# Mutating an antibody against a CRM domain protein

The target is a CRM domain-containing protein from Piscirickettsiaceae.

Target sequence: MSQSKKLSKNQIKFLKGIAHGLNPIIIIGANGVTESLMEELEKTLEHHELLKIKMASAERSDRKEIIDYILQNTGAQLVQSIGKTVVIFRQSEESELQLPK

Starting antibody Fv, with heavy and light chains each numbered sequentially: VH: QVQLVQSGGEVKKPGASVKVSCKASGYTITKHINSWVRQAPGQGLEWMGWILPGLKLQKYAQKVQGRVSMTIDTHTSTANMELRSLRSDDTAVYYCAKGQSISYESTENWGMNVWGQGTTVTVSS VL: DVVMTQSPLSLPVTLGQPASISCRSSQSYSPRRSRRFFSWFQQRPGQSPRRLIYKASNRASGVPDRFSGSGSGTDFTLKISRVEAEDVGVYYCMQGAGYPHTFGGGTKVEIK

Computed backbone of the complex, before any changes:
């Protein structure tokens, strides 16, 4: 039986530190979540693993639903959510990133 | 208790339209994927599409694209599927199904975890 | 469209004996994505389908522990450790990794 590995508190703290210096790579605009956006998210997660998303046009209630949809569809984990900005992480299968314990 | 109750069976002529209704109870219909699957007599299952109304997202199978509309009536908590320009090979049992909440705290992925009882649509001259 | 090929198409089993059903997809997504959106369904005679397994190996709520799923990539397996009379029906695999979502052709399980 397959089990997901949930990020530890130390791993989240580590990732937040890296994320502090990131600019948003993905901006979600007025069109919301589209299939082209989801395809872009998949490629970006595989390449960058940790990414910052800005939800420029969404109402606060919509933002949670957007985050939920993205996380469920991609299998990424939430690292940080502040205002209109969210940081998500999914370690690639060929990852060189060393996470703390 | 979560329950999906579908409208009754229908007999239609080729070229007509049919609307199958799926009334949901026991959950908030706008926060779940609502899927439609059909099964022709003696055949397997065929996915038709889904709708997630809270994000205004939908996907239709290419085979029915252009002929199908999936909608949600939030006042009545009812999912509707309309199939237009009916042909004899649209004869099938039509099922609605819901997945779990899309909340990231859910351990299940979205899918078809609760199904309606099915609605038989017969298309014949 | 991704074709999901099940084998066997018909599976007569003796009560209390194990059963195994194979499902193979015509297309591979990443192993993680393929597993994440892979499901098994059961359709008992005269009934609606019921989800048994999601994410390739996780039992849905209320599904007995005699059902187990495994696999990744293009090859997936459903096992019933000890078949009971209520397990009679048609079993379907489904991939949801790509659009359209597609089901296998079904495996009919019967008690011999």
């Amino acid at each position: 039986m397959s089990q997901s590995k949930k990020l530890s508190k130390n791993q989240i703290k580590f990732l937040k530190g890296i994320a502090h210096g990131l600019n948003p790579i993905i901006i979600i605009g007025a069109n919301g979540v589209t299939e082209s956006l989801m395809e872009e998210l998949e490629k970006t997660l595989e390449h960058h693993e940790l990414l910052k998303i800005k939800m420029a046009s969404a109402e606060r209630s919509d933002r949670k639903e957007i985050i939920d949809y993205i996380l469920q569809n991609t299998g990424a984990q939430l690292v940080q959510s502040i205002g209109k900005t969210v940081v998500i992480f999914r370690q690639s299968e060929e990852s060189e990133l060393q996470l703390p314990k | 208790q979560v329950q999906l109750v579908q409208s009754g069976g229908e007999v239609k002529k080729p070229g007509a339209s049919v609307k199958v209704s799926c009334k949901a109870s026991g959950y908030t219909i706008t926060k779940h994927i609502n899927s439609w699957v059909r099964q022709a007599p003696g055949q397997g299952l065929e996915w038709m599409g889904w709708i997630l109304p809270g994000l205004k997202l939908q996907k239709y199978a290419q085979k029915v694209q252009g002929r199908v509309s999936m909608t949600i009536d939030t006042h009545t908590s009812t999912a509707n599927m309309e199939l237009r320009s009916l042909r004899s090979d649209d004869t099938a049992v039509y099922y609605c199904a819901k997945g779990q909440s899309i909340s990231y705290e859910s351990t299940e992925n979205w899918g078809m975890n609760v199904w309606g009882q099915g609605t038989t649509v017969t298309v014949s001259s | 469209d991704v074709v999901m090929t099940q084998s066997p198409l018909s599976l007569p089993v003796t009560l209390g004996q194990p059963a195994s059903i194979s499902c193979r997809s015509s297309q591979s997504y990443s192993p993680r994505r393929s597993r994440r959106f892979f499901s098994w369904f059961q359709q008992r005679p005269g009934q609606s389908p019921r989800r048994l397994i999601y994410k390739a190996s996780n039992r849905a709520s209320g599904v007995p522990d005699r059902f187990s799923g495994s696999g990744s990539g293009t090859d997936f397996t459903l096992k019933i450790s000890r078949v009971e009379a209520e397990d009679v029906g048609v079993y379907y695999c489904m991939q949801g990794a790509g659009y359209p979502h597609t089901f296998g052709g079904g495996t009919k399980v019967e008690i011999k």

All structures and outcomes here are computed predictions, and none rests on a binding measurement.

## Mutant 1

Light p.Arg36Gly + p.Tyr99Leu is predicted to weaken binding greatly. Light Arg36, in CDR-L1, originally hydrogen-bonds to the backbone of target Gln72 and rests against Gln72 and Gly75, while light Tyr99 has no steady contact. Glycine has no side chain to do that work, but the mutant yields no reliable pose, and the two effects cannot be separated.

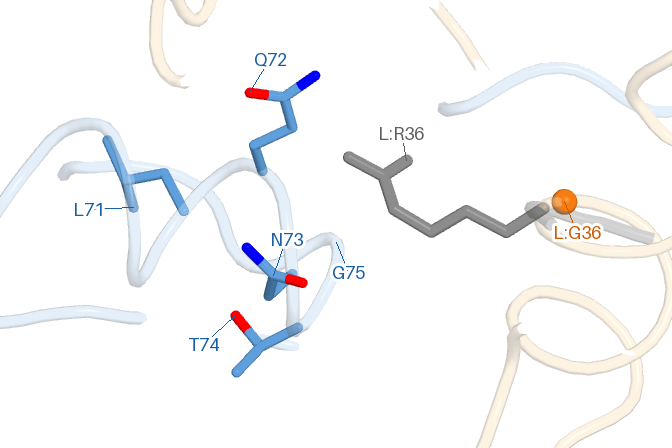
Light p.Arg36Gly near target Gln72 and Gly75, with the old side chain gray, the new one orange and target residues blue. Each close-up shows one of several predicted models, with close polar atoms joined by dashes; only those that persist from model to model count as bonds in the text.

## Mutant 2

Heavy p.Tyr104His + light p.Arg36Ser is also predicted to weaken binding sharply. Heavy Tyr104, in CDR-H3, lies against target Asp68, Leu71 and Leu78, its backbone bonding to Asp68. Histidine offers less hydrophobic surface and serine lacks arginine's reach, so either could be responsible. The new pose is uncertain.

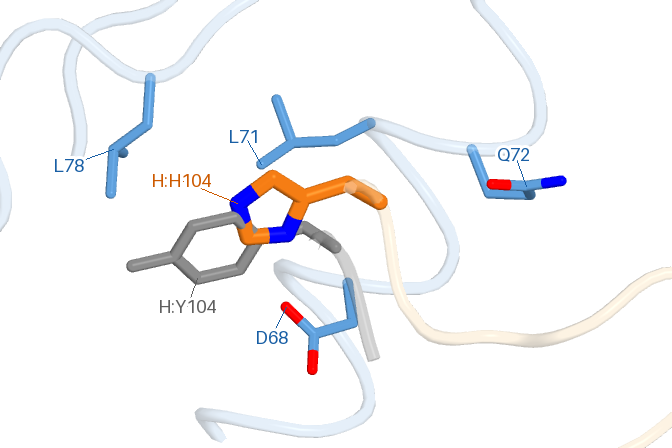
Heavy p.Tyr104His with target Asp68, Leu71, Gln72 and Leu78.

## Mutant 3

Light p.Ser30Gly + p.Arg32Gln is predicted to strengthen binding, and this mutant becomes the working design. Light Arg32 bonds to the backbone of target Gln91 but presses its positive charge against target Arg90. Neutral glutamine only brushes this loop, plausibly relieving repulsion. Light position 30 has no steady contact either way, though glycine may alter the shape of CDR-L1.

Nearby, light Arg33 gains a hydrogen bond to target Asn73, and light Arg36 trades the backbone of Gln72 for those of Asn73 and Thr74.

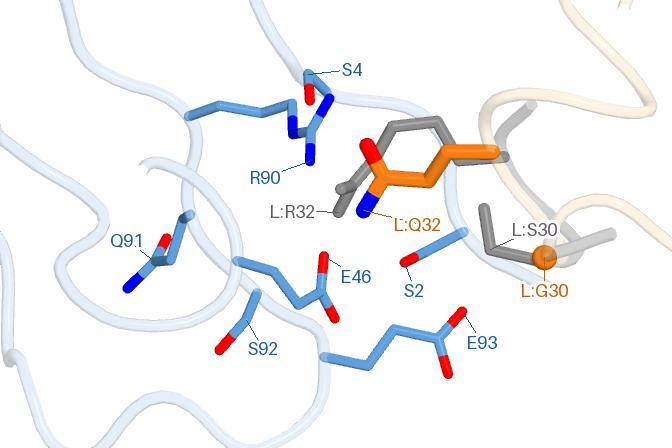
Light p.Ser30Gly + p.Arg32Gln with target Arg90, Gln91 and Glu93.

## Mutant 4

With heavy p.Ile102Asn, binding is predicted to weaken. The CDR-H3 isoleucine packs against target Glu65, whereas asparagine merely grazes that helix, and light Arg33 loses its hydrogen bonds to target Asn73. Even a charged residue has methylene groups to pack against, which may favor a hydrophobic partner here.

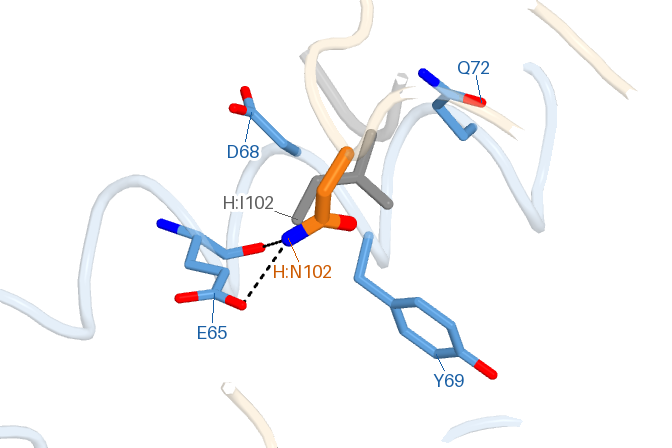
Heavy p.Ile102Asn with target Glu65, Asp68, Tyr69 and Gln72.

## Mutant 5

Heavy p.Trp110Tyr + light p.Gln32Arg is predicted to weaken binding substantially. Heavy Trp110, in CDR-H3, sits against target Gln72, which the smaller tyrosine hardly reaches. The restored light Arg32 bonds to the Gln91 backbone and forms a salt bridge with Glu93, but again approaches the target's positive Arg90. Lost packing and renewed repulsion may both contribute.

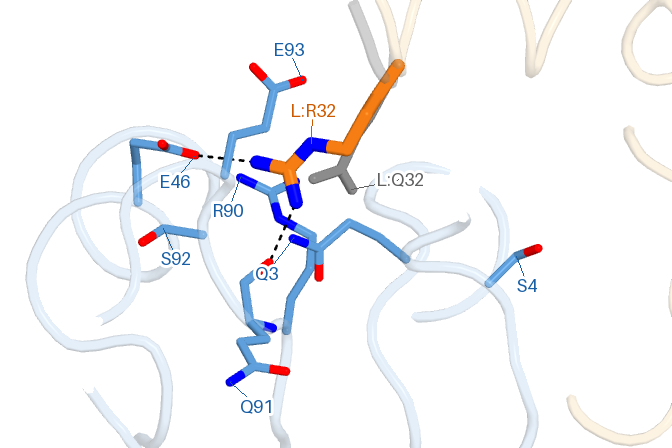
Light p.Gln32Arg with target Arg90, Gln91 and Glu93.

## Mutant 6

Heavy p.Leu55Pro is predicted to weaken binding. This CDR-H2 leucine touches target Glu65, Ile66 and Tyr69. Proline keeps the first two but loses Tyr69, which heavy Trp50 now meets. Leucine's reach to the ring probably matters, although proline may also constrain the loop.

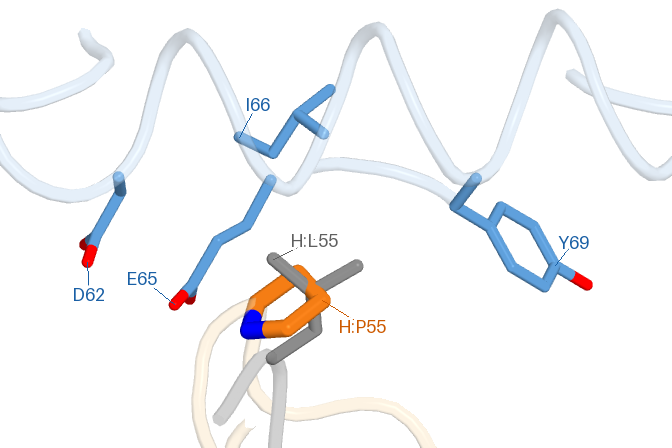
Heavy p.Leu55Pro with target Glu65, Ile66 and Tyr69.

## Mutant 7

For heavy p.Lys59His + light p.Phe37Glu, the prediction is much weaker binding. The salt bridge from heavy Lys59 to target Glu35 gives way to a histidine hydrogen bond and packing. Light Phe37 lies against target Asn73, but glutamate scarcely touches it. Other contacts shift too, with light Arg33 switching its salt bridge from target Glu42 to Glu39. Losing either the positive charge or the aromatic ring could be costly.

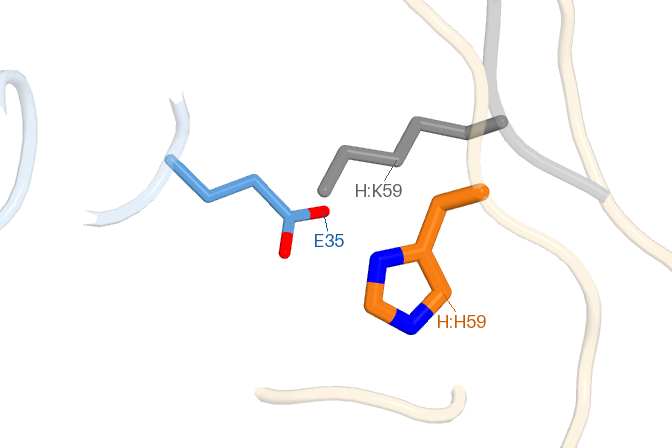
Heavy p.Lys59His with target Glu35.

## Mutant 8

Heavy p.Thr107Asp is predicted to strengthen binding and joins the two light mutations in the working design. Neither residue at this CDR-H3 position makes a steady target contact, so the effect is presumably indirect, perhaps through loop shape.

Heavy Lys31 gains a salt bridge to target Glu65, heavy Leu57 reaches Thr34, and a backbone hydrogen bond to Gln72 passes from heavy Ser103 to Ile102. Heavy Leu55 leaves target Glu65 and Ile66 but keeps Tyr69.

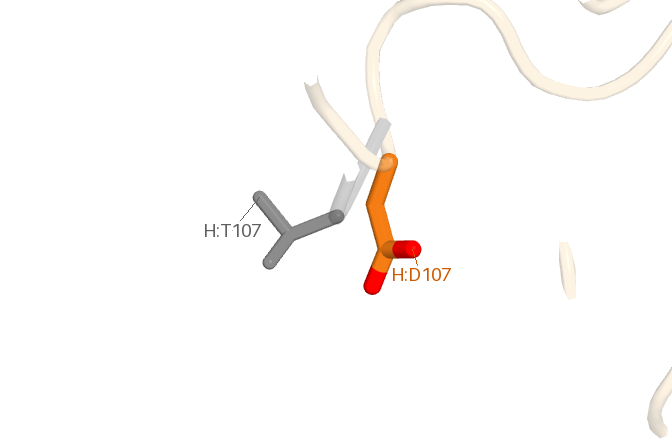
Heavy p.Thr107Asp, with the old binder laid onto the new pose and no target residue near enough to draw.

## Mutant 9

Heavy p.Leu57Asp is predicted to weaken binding severely. The CDR-H2 leucine covers target Val33, Thr34 and Tyr69. Aspartate would put a negative charge on this largely nonpolar patch, near target Glu35. That is a likely explanation, though no dependable pose emerges to check it.

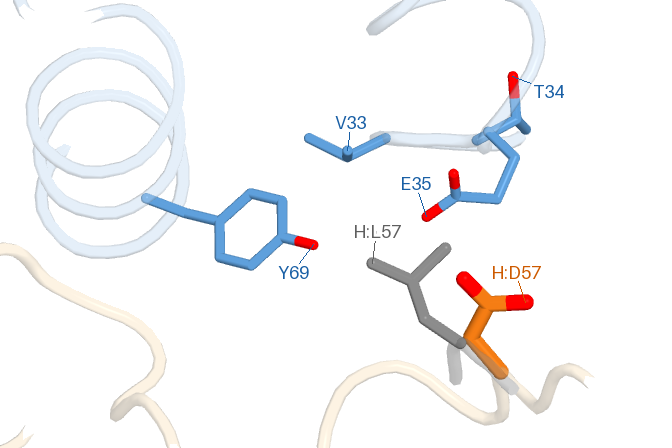
Heavy p.Leu57Asp laid onto the earlier design's pose, with target Val33, Thr34, Glu35 and Tyr69.

## Mutant 10

Heavy p.Leu52Ala is predicted to weaken binding considerably. This CDR-H2 leucine also meets target Tyr69, and with alanine the antibody cannot be placed confidently. A methyl group is nonpolar but probably too short to cover the ring.

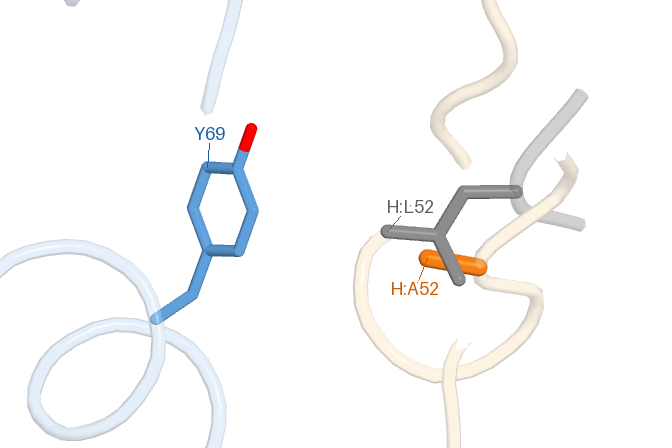
Heavy p.Leu52Ala with target Tyr69.

## Mutant 11

Heavy p.Ser103Val leaves predicted binding essentially unchanged, and the working design keeps serine. Serine only skims target Glu65, Asp68 and Gln72. Valine packs against Glu65, and the backbone of heavy Tyr104 bonds to Asp68. Added contacts evidently need not bring a net benefit.

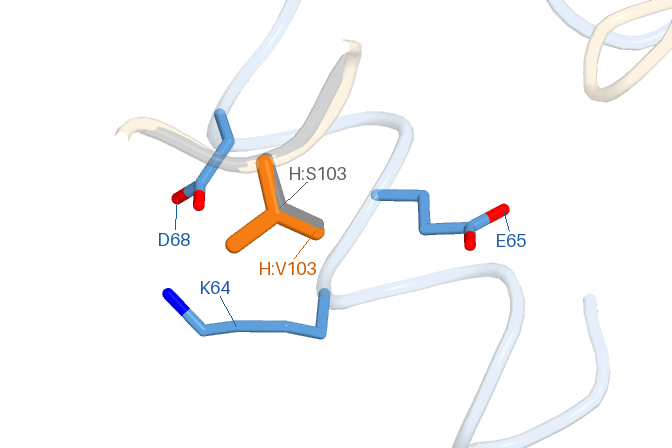
Heavy p.Ser103Val with target Lys64, Glu65 and Asp68.

## Mutant 12

Heavy p.Leu55Tyr + p.Ser101Val is predicted to weaken binding by a wide margin. Beforehand, heavy Leu55 touches target Tyr69, and the backbone of heavy Ser101 bonds to Gln72. Tyrosine might crowd the first site, or branched valine might distort CDR-H3. Without a trustworthy pose or single mutants, the cause stays open.

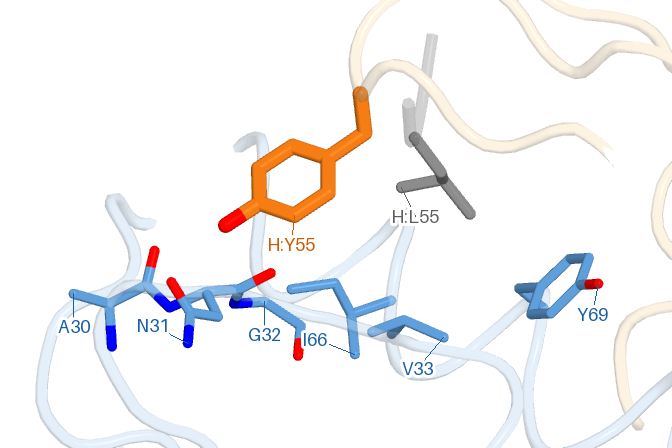
Heavy p.Leu55Tyr laid onto the earlier design's pose, with target Val33, Ile66 and Tyr69.

## Mutant 13

Heavy p.Trp110Thr is predicted to weaken binding greatly. Like tyrosine in mutant 5, threonine makes little contact with target Gln72. Heavy Ile102 and Tyr104 also lose their Gln72 contacts, and gains at heavy Leu55 and Lys59 do not compensate. This single mutation suggests that the broad indole both covers Gln72 and supports CDR-H3.

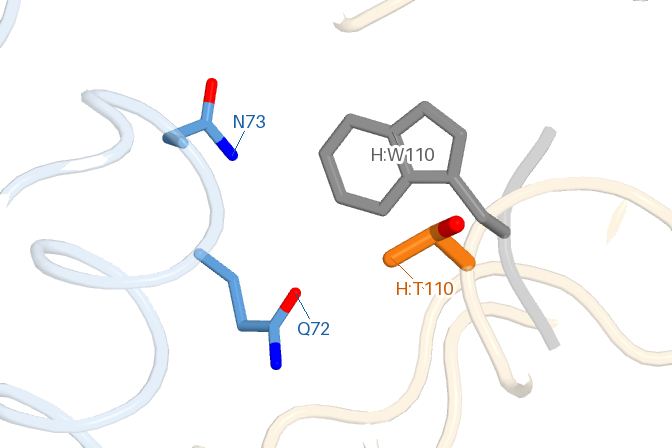
Heavy p.Trp110Thr with target Gln72 and Asn73.

## Mutant 14

Under light p.Gln32Asn + p.Arg36Tyr, binding is predicted to weaken drastically. In the working design, light Gln32 bonds to the backbone of target Gln91, and light Arg36 to those of Asn73 and Thr74, despite lying near Arg90. Asparagine may fall short, and tyrosine cannot reproduce arginine's multiple hydrogen-bond donors. The mutant's own contacts remain unresolved.

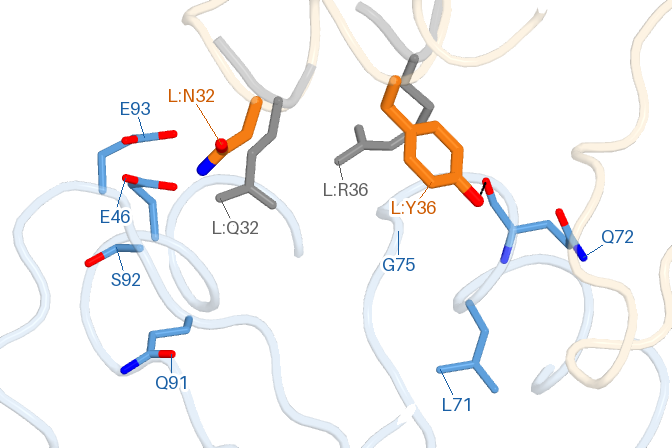
Light p.Gln32Asn + p.Arg36Tyr with target Gln72, Gly75 and Gln91.

## Mutant 15

Heavy p.Leu57Ile + p.Ser101Ala is predicted to weaken binding. Isoleucine keeps target Val33 and Tyr69 but loses Thr34, while alanine preserves the backbone bond to Gln72. Light Arg33 and Arg36 gain contacts with target Asn73 and Gly75, respectively. Isoleucine's different branching may fit less well, but an effect of alanine cannot be excluded.

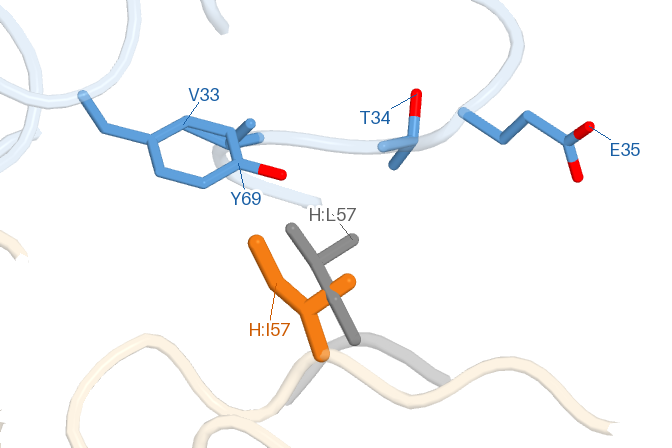
Heavy p.Leu57Ile with target Val33, Thr34, Glu35 and Tyr69.

## The final design

The best design is mutant 8, carrying light p.Ser30Gly + light p.Arg32Gln + heavy p.Thr107Asp. It is predicted to bind much more strongly than the starting antibody, with moderate confidence in the modelled interface.

Final sequence: VH: QVQLVQSGGEVKKPGASVKVSCKASGYTITKHINSWVRQAPGQGLEWMGWILPGLKLQKYAQKVQGRVSMTIDTHTSTANMELRSLRSDDTAVYYCAKGQSISYESDENWGMNVWGQGTTVTVSS VL: DVVMTQSPLSLPVTLGQPASISCRSSQSYGPQRSRRFFSWFQQRPGQSPRRLIYKASNRASGVPDRFSGSGSGTDFTLKISRVEAEDVGVYYCMQGAGYPHTFGGGTKVEIK

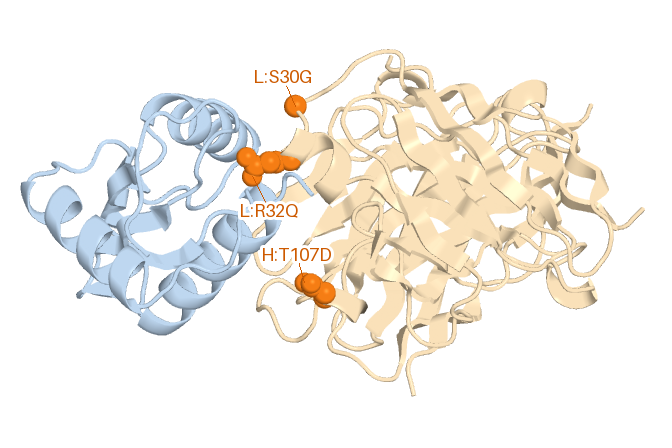
The final complex, with the target pale blue, the antibody pale orange and side chains that differ from the start as orange spheres.

## What this target wants

The predictions favor hydrophobic cover around target Tyr69, supplied by leucines at heavy 52, 55 and 57. At target Gln72 they favor heavy Trp110, backed by Tyr104 and backbone hydrogen bonds from heavy 101 and 102. Heavy Ile102 supplies nonpolar packing against Glu65. Aspartate is preferred to threonine at heavy 107, for reasons the contacts leave unclear.

Evidence on the light chain comes from paired mutations and is less direct. It favors Gly30 with neutral Gln32 near target Arg90 and Gln91, Arg36 donating hydrogen bonds to the backbone of Asn73 and Thr74, and aromatic Phe37 against Asn73. The final model also pairs heavy Lys31 with target Glu65 and light Arg33 with Glu42, though neither is tested by mutation.

The predictions argue against shortening or charging the leucine cluster, shrinking heavy Trp110 or putting a small polar residue at heavy 102. More tentatively, they discourage replacing light Arg36 or returning a positive charge to light 32.